Reading a minibinder's interface with muscle fatty acid-binding protein

The target is muscle fatty acid-binding protein: MEFVGKKYKMTSSENFDEFMKTIGVGLITRKAANAVTPTVELRKDGDEYNLVTSSTFKTTEMKFKPGEEFEEDRADGAKVKSVCTFEGNTLKQVQKAPDGLEVTYVREFGPEEMKAVMTAKDVTCTRVYKVQ

The starting design is a 76-residue minibinder: MKKVTAAFEYALSFSPERMNESEAIKMLKQLDKYGANHPEVSDREVDLIVYYLLYVIKFIKENGTITHDDIRRMLQ

The site on the target combines a helical stretch, including L27, I28, T29 and K31, with a loop carrying S55, T56, F57 and K58. The binder faces it with its second and third helices. All structures and binding outcomes here are computed predictions, not measurements. Each trial mutates the working design, meaning the best so far, and only improvements are carried forward.

Trial 1. What does L31V+K61H do to predicted binding?

Result: It weakens binding greatly. Binder L31 in helix 2 originally grazes target I28, while K61 in helix 3 hydrogen-bonds to the backbone of target T56. The variant cannot be placed reliably. Both side chains become shorter, but their effects cannot be separated here.

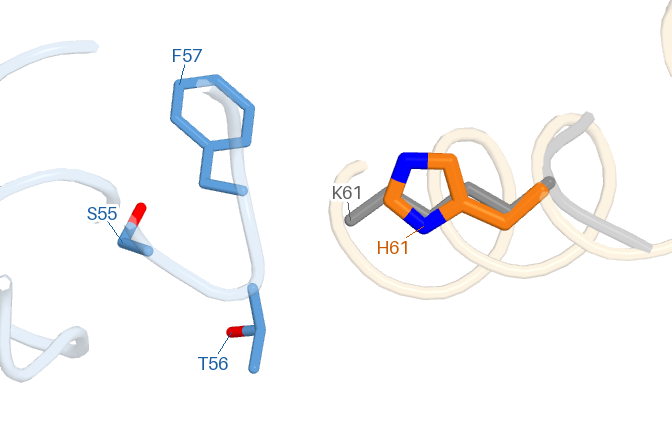
K61H overlaid on the earlier pose near target S55, T56 and F57, with the old side chain gray, the new one orange and target residues blue. The close-ups each come from a single predicted structure, whose polar contacts are dashed; a bond that most other predictions lack is treated as absent in the text.

Trial 2. Weaker or stronger in the model: the binder with L28Q+L54Q?

Result: Neither. Binder L28 in helix 2 rests against target I28, T29 and F57; glutamine keeps the F57 contact and hydrogen-bonds to T29. In helix 3, Q54 only brushes the target F57 that leucine packed against, while binder K61 gains a hydrogen bond to the target's S55 backbone. The polar gains may offset the lost packing.

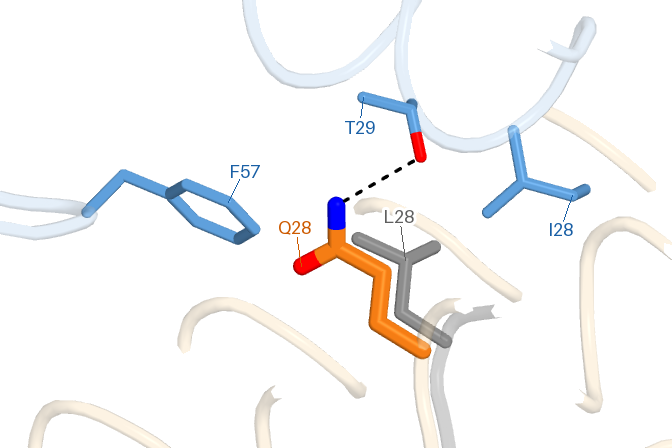
L28Q beside target I28, T29 and F57.

Trial 3. Is D32L expected to hurt or help binding?

Result: It hurts badly. Binder D32 in helix 2 hydrogen-bonds to the backbone of target L27, I28 and T29, and to the T29 side chain. Aspartate suits the exposed amide groups at the start of a helix. Leucine cannot cap them, which probably explains why no dependable pose emerges.

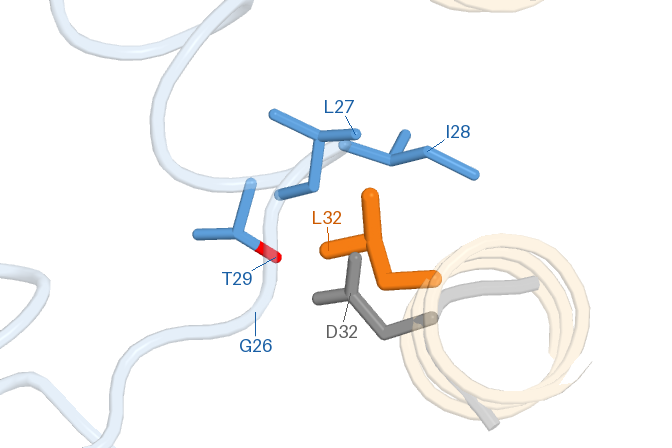
D32L overlaid on the earlier pose beside target G26, L27, I28 and T29.

Trial 4. Following L28K, how does predicted binding compare with the working design?

Result: It is far worse, with no convincing bound arrangement. Leucine here lies against target I28, T29 and F57. Since neutral glutamine is tolerated in trial 2, the likely trouble is a positive charge in this mostly nonpolar patch.

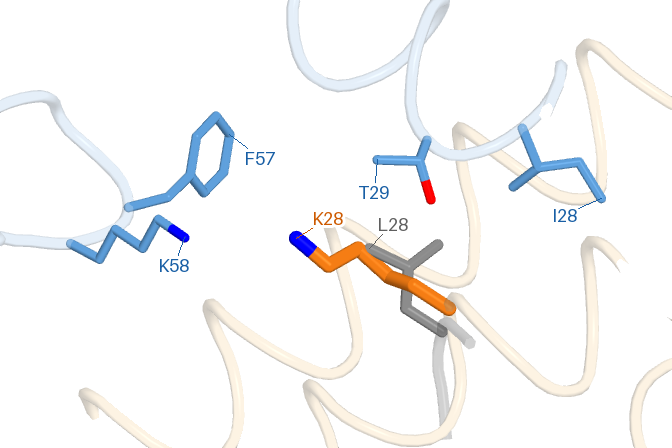
L28K near target I28, T29, F57 and K58.

Trial 5. Would L31Y+L54T strengthen the modelled grip?

Result: No, it weakens it sharply, and the binder's placement becomes uncertain. Tyrosine adds bulk where binder L31 skims target I28, and threonine shortens the side chain that meets target F57. Either or both could be responsible.

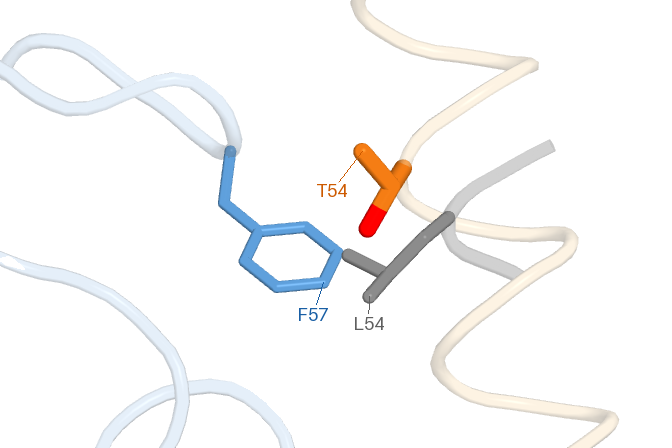
L54T beside target F57.

Trial 6. What does V50E do to predicted binding?

Result: It weakens binding severely. Binder V50 in helix 3 nestles against target I28, K31 and A32, whereas the variant has no trustworthy pose. Burying a carboxylate there probably costs more than the nearby lysine can repay.

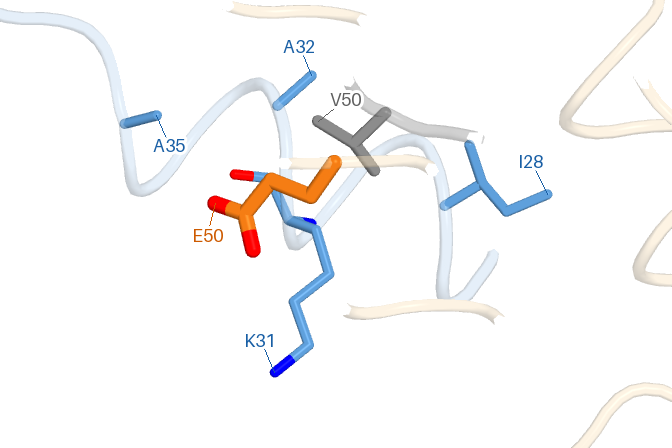
V50E among target I28, K31, A32 and A35.

Trial 7. Weaker or stronger in the model: the binder with K61R?

Result: Stronger, so K61R joins the working design. Arginine still lies against target T56, but the backbone hydrogen bond moves from T56 to S55. Its longer, broader tip may suit this loop. Meanwhile, binder I25 gains packing with target F57 and binder I57 loses it.

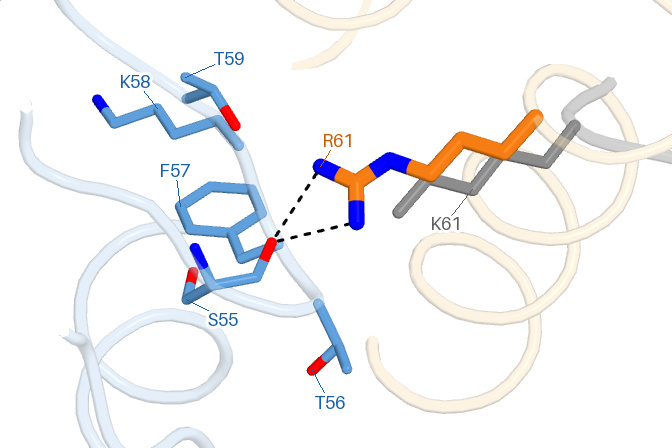
K61R alongside target residues S55 to T59.

Trial 8. Is V46M+D47Y expected to hurt or help binding?

Result: It hurts a great deal. In helix 3, methionine retains valine's contacts with target L27 and K31, but tyrosine gives up the salt bridge from binder D47 to target K31. Binder L28 also loses target T29 and F57. The lost charge pair is a plausible cause, though this trial does not isolate it.

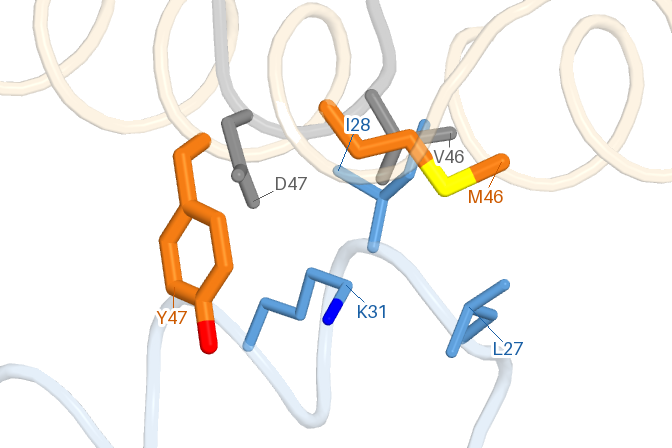
V46M+D47Y near target L27, I28 and K31.

Trial 9. Following L28F, how does predicted binding compare with the working design?

Result: It is comparable. Phenylalanine keeps the contact with target F57 but drops those with I28 and T29. Contact between aromatic rings may make up the difference.

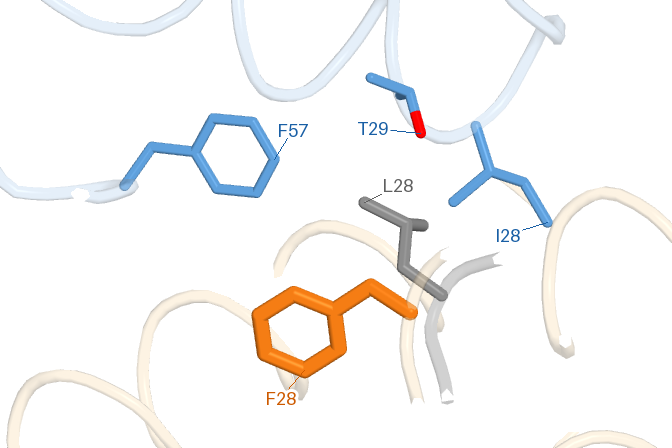
L28F beside target I28, T29 and F57.

Trial 10. Would D47A strengthen the modelled grip?

Result: No, it weakens it. Alanine loses the salt bridge to target K31 and finds no lasting partner. Binder L53 and I57 pick up contacts with target F57, apparently too little to replace the charge pair.

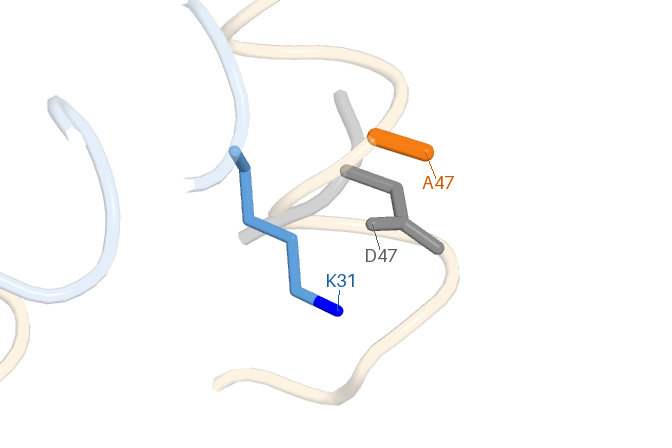
D47A beside target K31.

Trial 11. What does S42T do to predicted binding?

Result: Nothing notable. This binder loop position makes no sustained target contact as serine or threonine, so the extra methyl group seems to have little to act on.

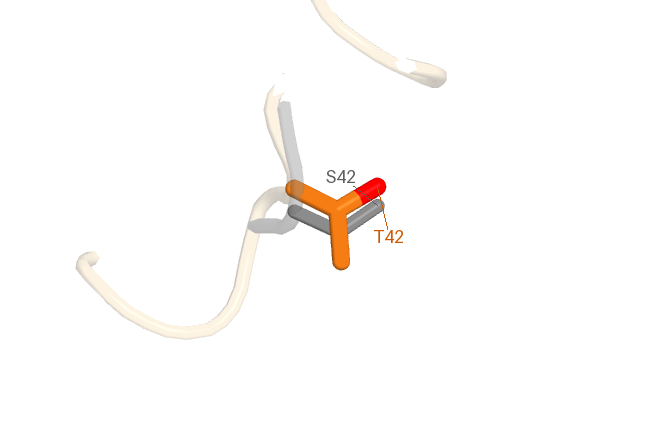
S42T, with no target residue close enough to show.

Trial 12. Weaker or stronger in the model: the binder with I49V?

Result: Weaker. Both side chains reach from helix 3 to target I28, but valine is a carbon smaller. Binder L28 loses target T29 and F57, while L53, L54 and R61 of the binder gain contacts with the target loop. The smaller residue may let the binder settle less snugly.

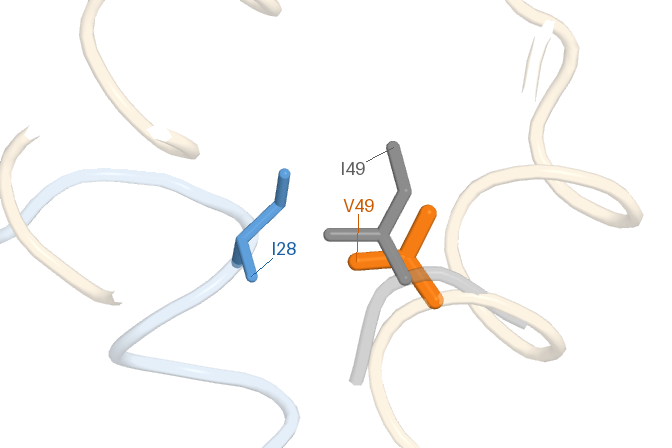
I49V beside target I28.

Trial 13. Is E21D expected to hurt or help binding?

Result: It hurts greatly. Binder E21 in helix 2 only skims target F57, K58 and T59, and the shorter aspartate keeps no steady contact. Binder R61 also stops packing against target T56. These modest changes do not explain so large a drop.

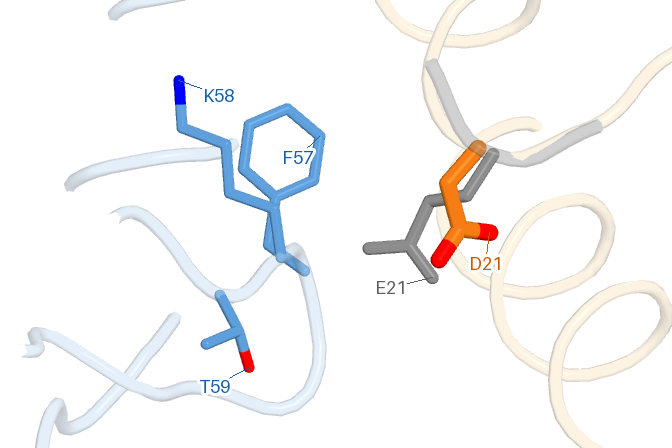
E21D near target F57, K58 and T59.

Trial 14. Following I25Y, how does predicted binding compare with the working design?

Result: It is far better, and I25Y is kept alongside K61R. From helix 2, tyrosine preserves isoleucine's packing against target F57 and K58 and adds a hydrogen bond to the F57 backbone. A ring tipped with a hydroxyl seems well matched to a loop offering both nonpolar surface and exposed backbone.

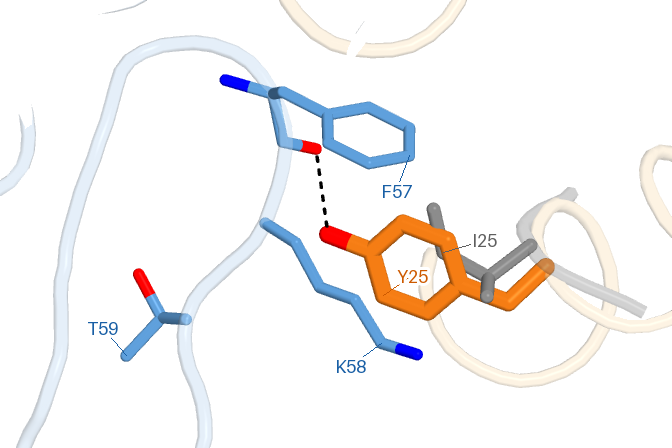
I25Y beside target F57, K58 and T59.

Trial 15. Would L31S strengthen the modelled grip?

Result: No, it weakens it substantially. Both residues merely graze target I28, but binder L28 loses its packing there. Every variant replacing binder L31 has fared poorly, suggesting that leucine supports the binder's own structure behind the interface.

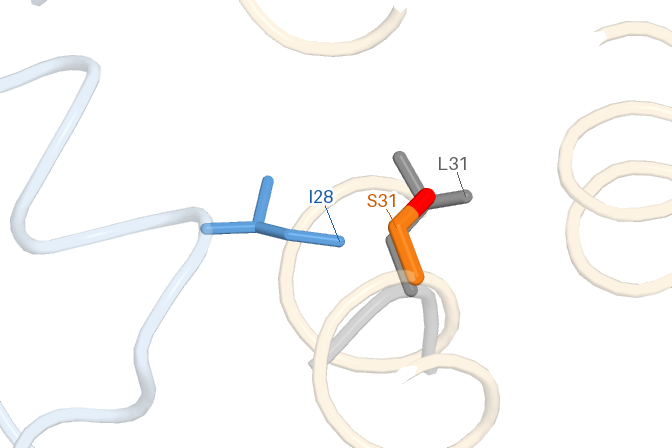
L31S near target I28.

Trial 16. What does V46S+L53F do to predicted binding?

Result: It strengthens binding, and both helix 3 mutations enter the working design. Serine gives up target L27 but still meets K31, which gains a salt bridge from binder D43. Phenylalanine sits against target F57, which leucine hardly reached. The gain could come from either mutation or both.

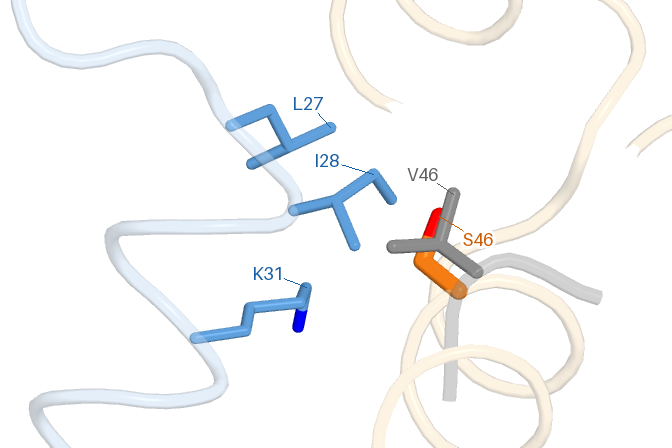
V46S near target L27, I28 and K31.

Trial 17. Weaker or stronger in the model: the binder with G35V?

Result: Neither. Valine in helix 2 meets target L27 and I28, where glycine had no regular contact. The contacts do not explain why this added packing brings no benefit.

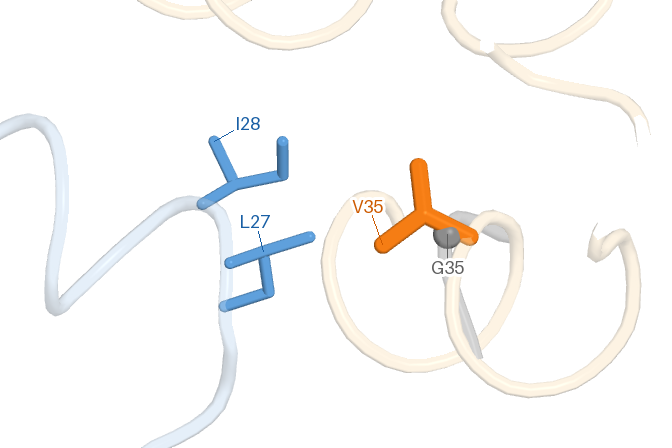
G35V beside target L27 and I28.

Trial 18. Is Y55Q expected to hurt or help binding?

Result: Neither. Although binder position 55 lies in helix 3, neither side chain engages the target steadily, which probably accounts for its tolerance.

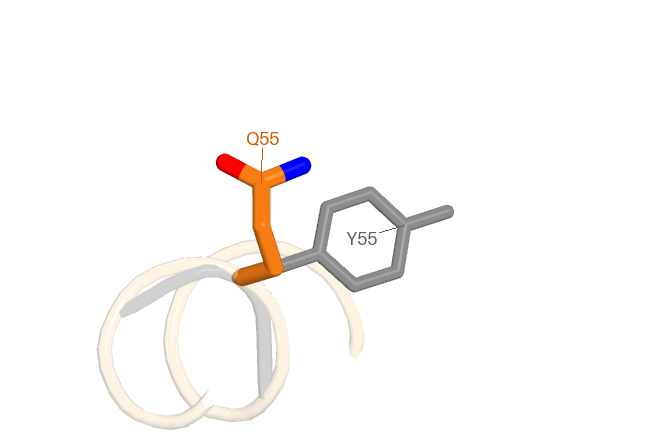
Y55Q, with no target residue near enough to draw.

The best design carries I25Y+V46S+L53F+K61R and is predicted to bind far better than the start, with a confidently modelled interface: MKKVTAAFEYALSFSPERMNESEAYKMLKQLDKYGANHPEVSDRESDLIVYYFLYVIKFIRENGTITHDDIRRMLQ

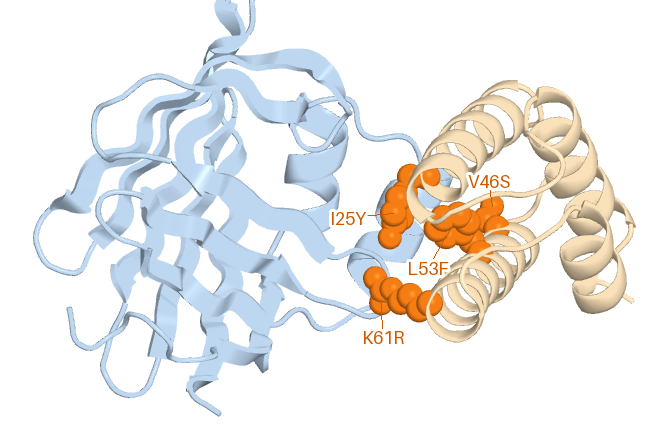
The final complex, with the target pale blue, the binder pale orange and side chains that differ from the start as orange spheres.

At the target's helix, the predictions favor an aspartate cap at binder position 32, nonpolar I49 and V50 against target I28, and an acidic residue at binder 47 to pair with target K31. At the target's loop, they favor side chains able to hydrogen-bond to the backbone, namely binder Y25 and R61, with uncharged residues at binder 28 and 54 near target F57. Binder S46 and F53 are favored as a pair.

The predictions argue against putting lysine at binder 28 or glutamate at 50, removing the carboxylates at 32 and 47, or trimming I49. They also favor keeping binder E21 and L31, which appear to matter more than their faint contacts suggest.